A tryptophan on one of the target's helices offers a broad aromatic face to a binder. The target is a DUF3349 domain-containing protein from Limnothrix, and the binder is a helical minibinder of 88 residues.

Target sequence: MLLPPAIRDYVKAQFPIEQQETVLGILVNYPQDPAATAHTEQVLMAALTLAGGNLGQLKAYVEVAIEDEAELLGWAAAEGMHP

Starting binder: MSKEEEFEMRVRHIMLVLAGIVEETMKQRGYSKKEIKEVKKKEKKAKEILKKKGNEKTLEELSELFKEIRKENDLKLAEKFFKIALSL

Folding the sequences together gives this model.
Amino acid sequence: MLLPPAIRDYVKAQFPIEQQETVLGILVNYPQDPAATAHTEQVLMAALTLAGGNLGQLKAYVEVAIEDEAELLGWAAAEGMHP
Amino acid sequence: MSKEEEFEMRVRHIMLVLAGIVEETMKQRGYSKKEIKEVKKKEKKAKEILKKKGNEKTLEELSELFKEIRKENDLKLAEKFFKIALSL
């Protein structure tokens, strides 16, 4: 999976340098539907935004997204985050 | 959304994120797999008790602790969180 520039730039700006490779690996391995690439980008950006640069939080949000993308997006909306 | 649905959503959100913070922080600080497994058992128990016996006042108190835990990955405050939840 190629990560869009917006996602790569967010990771570089918000996560500690020593964690960035780990973060990118998590995002690259996210299950993707080729017919829904824009939706997947929205979900990943929501998980990143919710995590706020915290690796443990990101791992938790990505696990939720894999099980139920709508639940993750609902949490992002409740926080006022509309990526 | 009903008040009951909102309460459950907030509990799921807080408990999931707290568990992620605690596990990652414990791994980074060199805790054993056994120690991490024991904390996960405590977290699961705390989540179930909070769902069954928690109320708005309790959740507000725990939400404030959660905000502080998130800031510093504070394992001591996480332990306090679990003590409050488990004592309900």

The complexes here are models, and every binding outcome is predicted from them rather than measured. Each step mutates the template, the best design so far, and is compared with it. Mutated residues always belong to the binder, and their contact partners to the target.

## Step 1

R12 forms a salt bridge with target E71, I21 rests on Q57, and E24 lies against L55 and G56 while pairing with K59. What do R12T, I21A and E24Y do?

Predicted affinity is much lower, and the binder cannot be placed reliably. Losing charge pairs at both ends of the interface is a plausible cause.

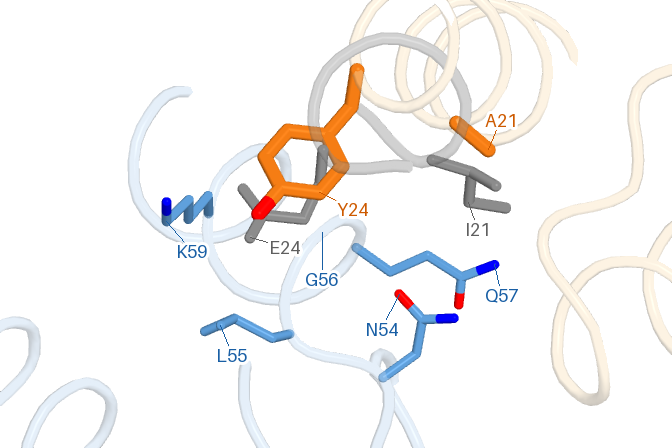
E24Y and I21A near target Q57 and K59, with old side chains gray, new ones orange and target residues blue. Dashes in these pictures mark polar contacts in a single prediction; only those that persist from model to model count as bonds in the text.

## Step 2

M9 leans on target W75, and R12 pairs with E71. How do M9A and R12Q fare?

They lower predicted affinity and leave the binding geometry uncertain. Alanine probably covers too little of the tryptophan, and neutral glutamine cannot form a salt bridge.

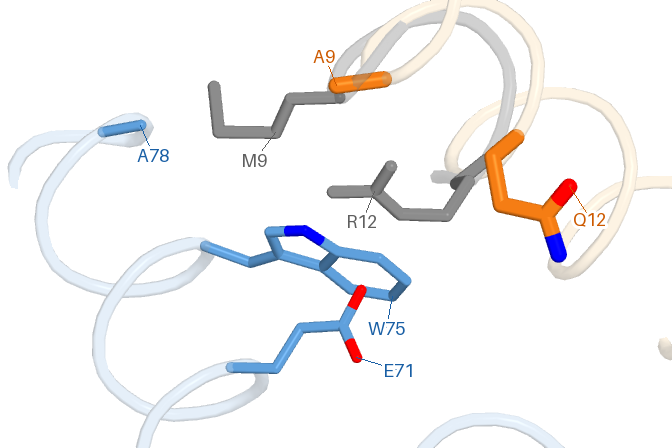
R12Q and M9A near target E71, W75 and A78.

## Step 3

What if R12Q and E24D alter the salt-bridge partners of target E71 and K59?

Predicted affinity is lower. Q12 only grazes E71 and W75, D24 has no lasting partner, and binder R70 and N73 lose hydrogen bonds to Y61 and N54. Aspartate keeps the charge but may be too short to reach K59.

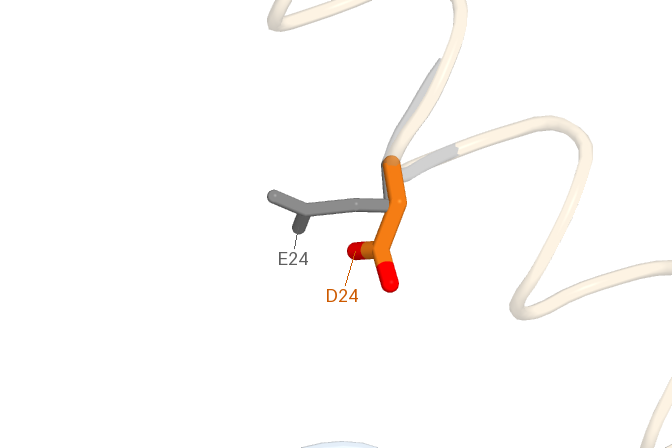
E24D, with the old binder overlaid on the new pose.

## Step 4

H13 hydrogen-bonds to target Y61 and touches W75, while E24 pairs with K59. What follows from H13S and E24Q?

The result is much lower predicted affinity, with no dependable model of the complex. Serine lacks the ring and glutamine the charge, and either loss could matter.

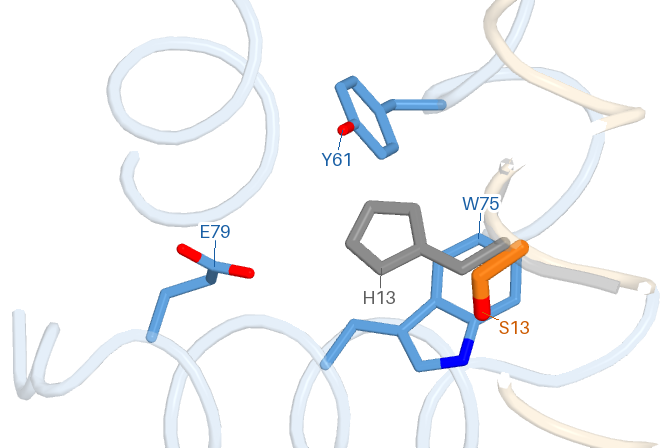
H13S overlaid on the earlier pose, near target Y61, W75 and E79.

## Step 5

L16 sits against target A60, V64 and W75, and N73 hydrogen-bonds to N54. What is the effect of L16R and N73S?

Predicted affinity is higher, and this becomes the template. R16 still touches V64 and W75 and adds salt bridges to E63 and E67, while S73 merely brushes N54. Arginine likely suits a greasy patch with an acidic rim, offering a hydrocarbon stem and a positive tip.

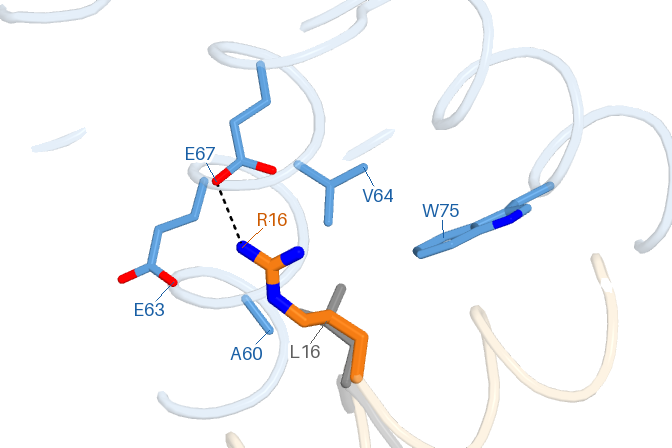
L16R among target A60, E63, V64, E67 and W75.

## Step 6

M9 touches target W75, H13 meets Y61, W75 and now E79, and K80 has no regular partner. What about M9I, H13K and K80E?

Predicted affinity falls far below the template's, and no clear binding mode emerges. Flexible lysine may be a poor substitute for a ring beside the target's aromatics.

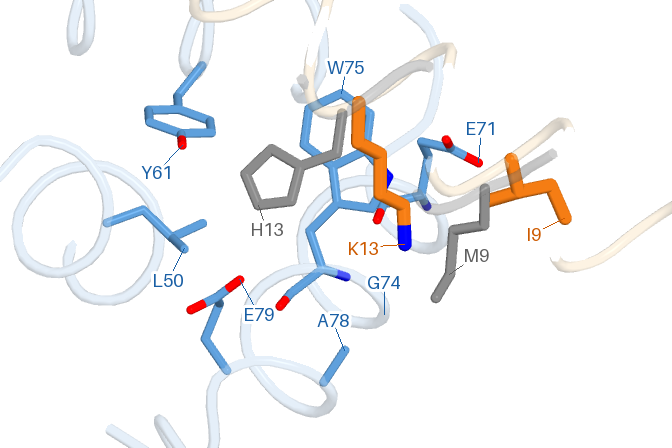
H13K and M9I overlaid on the earlier pose, near target Y61 and W75.

## Step 7

E24 pairs with target K59, and R70 hydrogen-bonds to Q57, Y61 and the L50 backbone. Where do E24R and R70M lead?

They lead to lower predicted affinity. The binder shifts, R24 finds no stable partner, and M70 only rests on Q57. A new salt bridge from binder R10 to target E79 apparently cannot replace the lost polar contacts.

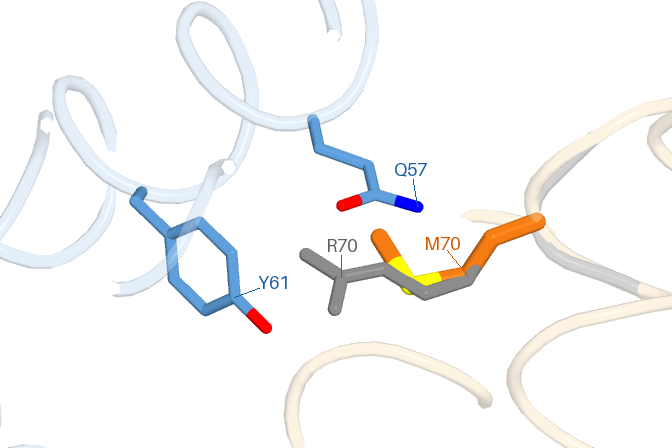
R70M near target Q57 and Y61, with the old binder overlaid on the new pose.

## Step 8

M9 lies on target W75, and S73 hardly reaches N54. What happens with M9F and S73D?

Predicted affinity is much higher, and both mutations join the template. F9 covers G74 as well as W75, and D73 restores the hydrogen bond to N54. Glycine, having no side chain, probably leaves room for a flat ring beside the tryptophan, though either mutation could drive the gain.

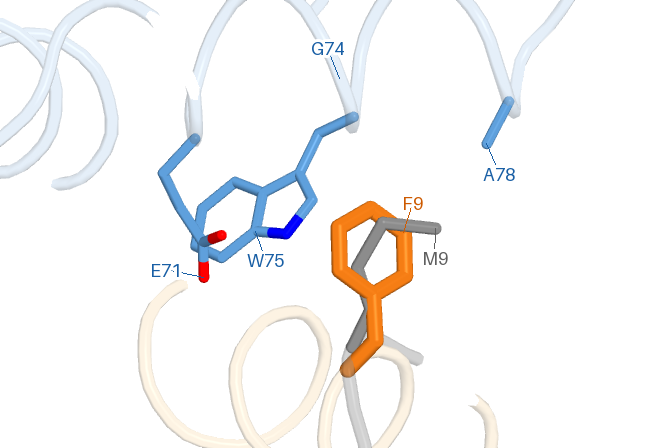
M9F near target E71, G74, W75 and A78.

## Step 9

V17 contacts target Q57 and Y61, and E24 meets L55, G56 and K59. How does the design respond to V17N and E24P?

Its predicted affinity is far lower, and its placement is unresolved. Proline removes the charge and may distort the binder's first helix, while asparagine may be costly to bury.

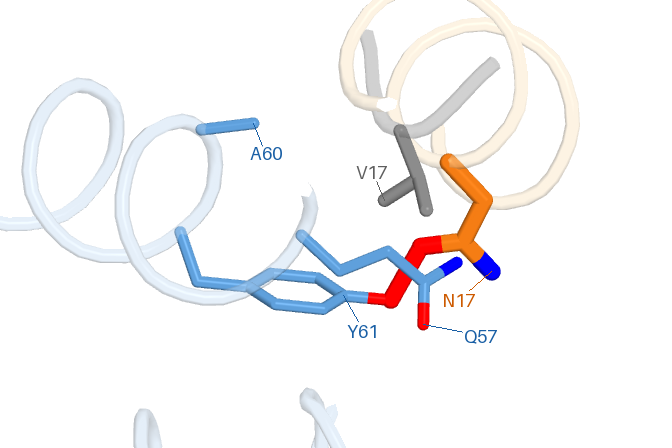
V17N near target Q57, A60 and Y61.

## Step 10

V17 and R70 both touch target Q57 and Y61. What do V17L and R70Y bring?

They bring much lower predicted affinity and no trustworthy pose. Leucine may crowd this shared spot, and tyrosine is unlikely to reproduce arginine's hydrogen bonds.

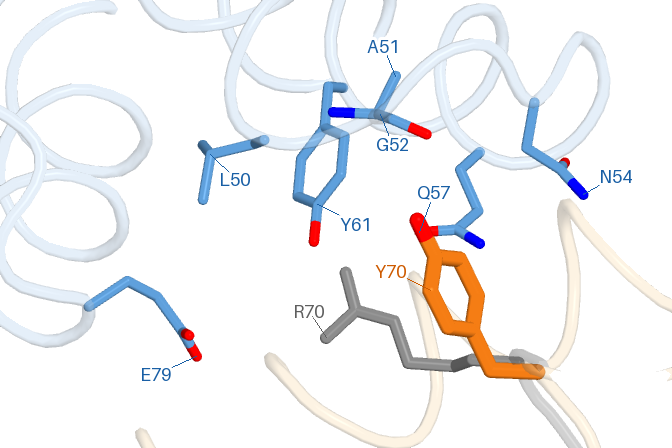
R70Y overlaid on the earlier pose, near target L50, Q57 and Y61.

## Step 11

F9 covers target G74 and W75, R16 pairs with E63 and E67, and D73 bonds to N54. What comes of F9N, R16V and D73L?

Predicted affinity is lower. N9 hydrogen-bonds to W75, V16 touches A60, V64 and W75 without salt bridges, and L73 skims N54. The new contacts seem not to repay the lost ring and polar pairings.

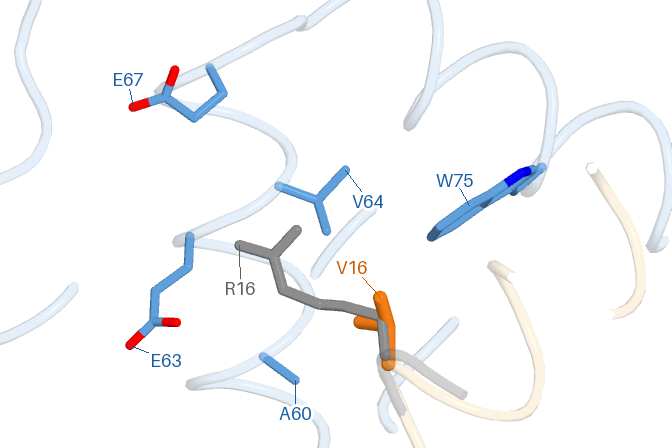
R16V among target A60, E63, V64, E67 and W75.

## Step 12

V17 touches target Q57 and Y61, while binder K67 and E72 make no sustained contact. How do V17A, K67E and E72K compare?

Higher predicted affinity makes this the template. A17 keeps Y61, and binder F66 now reaches Q57. Binder R70 trades its bonds to L50 and Y61 for the A51 backbone, while R16 gains A60 and loses target E67. Alanine may let the helices settle closer, although the charge swaps, still without partners, could act at a distance.

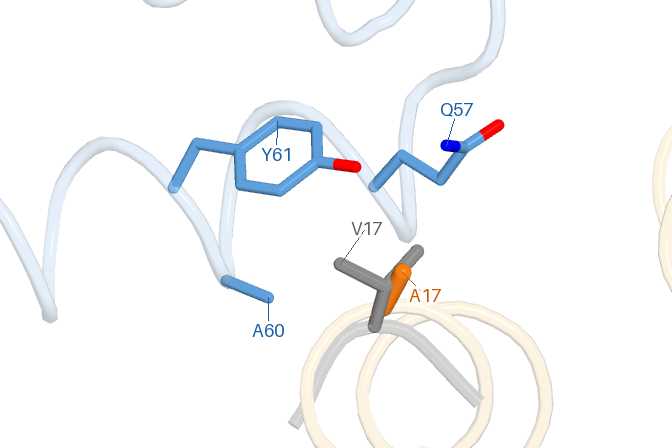
V17A near target Q57, A60 and Y61.

## Step 13

With A17 against target Y61 and E24 paired with K59, what do A17H and E24Q do?

Predicted affinity drops sharply, and the model settles on no convincing arrangement. Histidine is probably too bulky here, and glutamine forfeits the salt bridge.

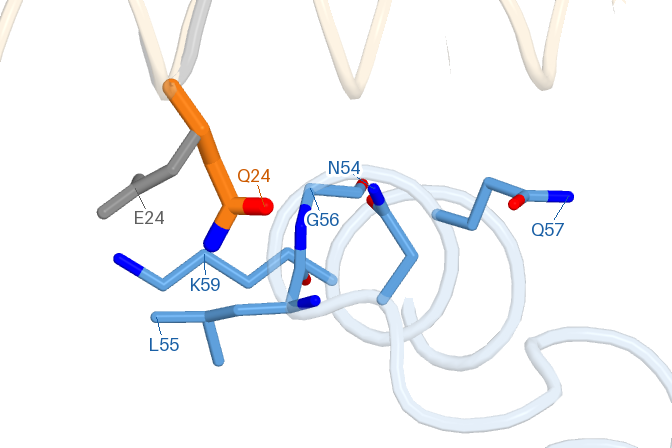
E24Q overlaid on the earlier pose, near target L55, G56 and K59.

## Step 14

F9 now touches target E71, G74 and W75, and G20 just grazes G56, Q57 and A60. What results from F9H and G20Q?

Much lower predicted affinity results. H9 keeps G74 and W75, and Q20 meets A60, but binder R16 loses A60 and E63, and E24 loses L55. Glutamine may wedge the helix away, and histidine is less hydrophobic than phenylalanine.

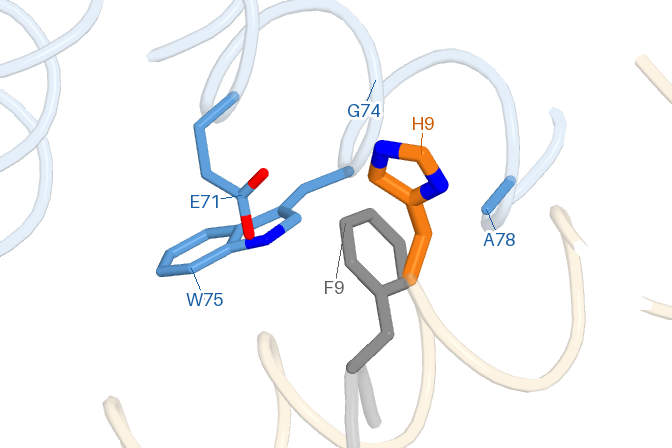
F9H near target E71, G74, W75 and A78.

## Step 15

H13 bonds to target Y61, R16 pairs with E63, and I21 rests on N54 and Q57. How do H13E, R16Y and I21T turn out?

Predicted affinity is far lower, with contacts too uncertain to read. Adding an acid near target E79 while removing a positive charge probably suits this acidic surface poorly.

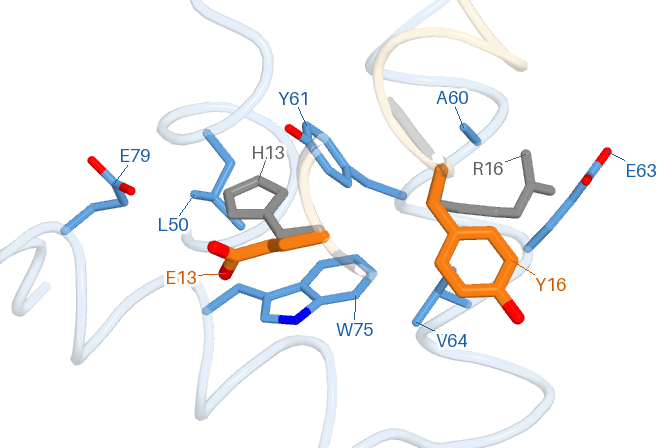
R16Y and H13E overlaid on the earlier pose, near target Y61, E63, W75 and E79.

## Step 16

A17 touches target Y61, and R70 hydrogen-bonds to N54, Q57 and the backbone of A51 and G52. What about A17G and R70H?

The pair gives much lower predicted affinity and no reliable complex. Glycine may loosen the helix, and histidine likely lacks arginine's reach.

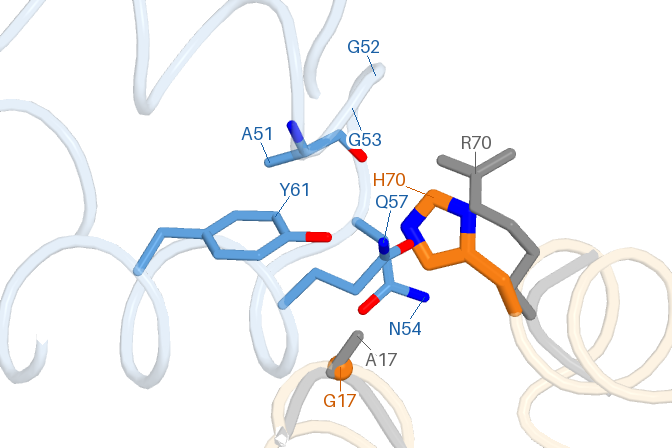
R70H and A17G overlaid on the earlier pose, near target A51, G52, Q57 and Y61.

## Step 17

H13 engages target Y61, W75 and E79, while R70 holds A51, G52, N54 and Q57. What follows from H13S and R70Y?

Predicted affinity is much lower, and the binder's position is in doubt. Disrupted hydrogen bonding from both helices is a reasonable explanation.

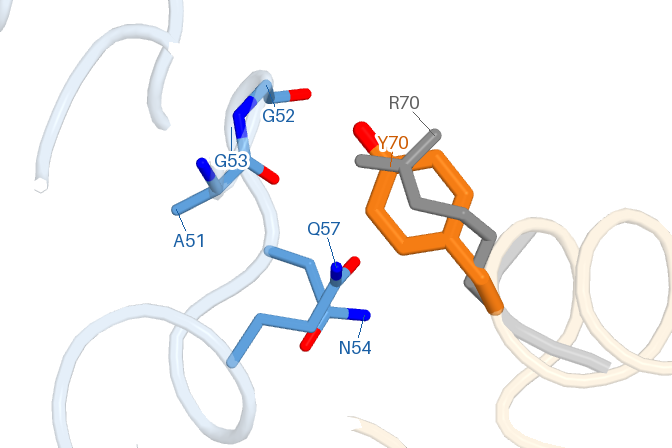
R70Y overlaid on the earlier pose, near target A51, G52, N54 and Q57.

## What the target wants

The best design is the template from step 12, with much higher predicted affinity than the start. It carries M9F, L16R, V17A, K67E, E72K and N73D.

Final binder: MSKEEEFEFRVRHIMRALAGIVEETMKQRGYSKKEIKEVKKKEKKAKEILKKKGNEKTLEELSELFEEIRKKDDLKLAEKFFKIALSL

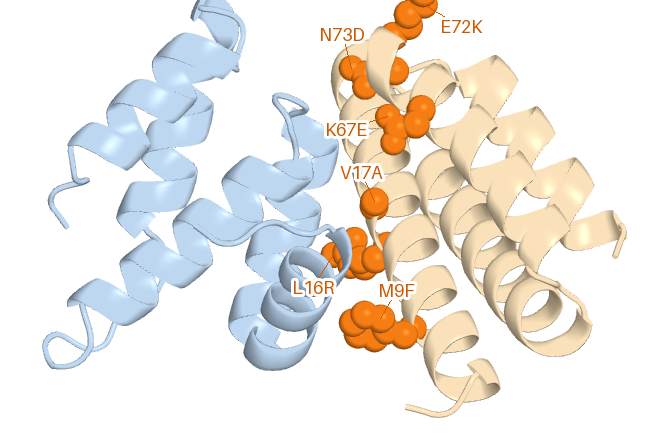
The final complex, with the target pale blue, the binder pale orange and side chains that differ from the start as orange spheres.

No mutation is tested alone, so each preference is an inference. Along the binder's first helix, the predictions favor phenylalanine at 9 against target G74 and W75, histidine at 13 bonded to Y61, and arginine at 16 reaching across V64 to E63. They favor small residues where the helix runs close, alanine at 17 and glycine at 20, followed by isoleucine at 21 on Q57. Binder R12 and E24 flank this stretch with salt bridges to target E71 and K59.

Farther along the binder, they favor phenylalanine at 66 beside target Q57, arginine at 70 bonding to Q57 and the nearby backbone, and a hydrogen-bonding residue such as aspartate at 73 facing N54. They disfavor replacing binder H13 or R70, giving up the flanking salt bridges, adding bulk at 17 or 20, and introducing proline or another glycine into the first helix.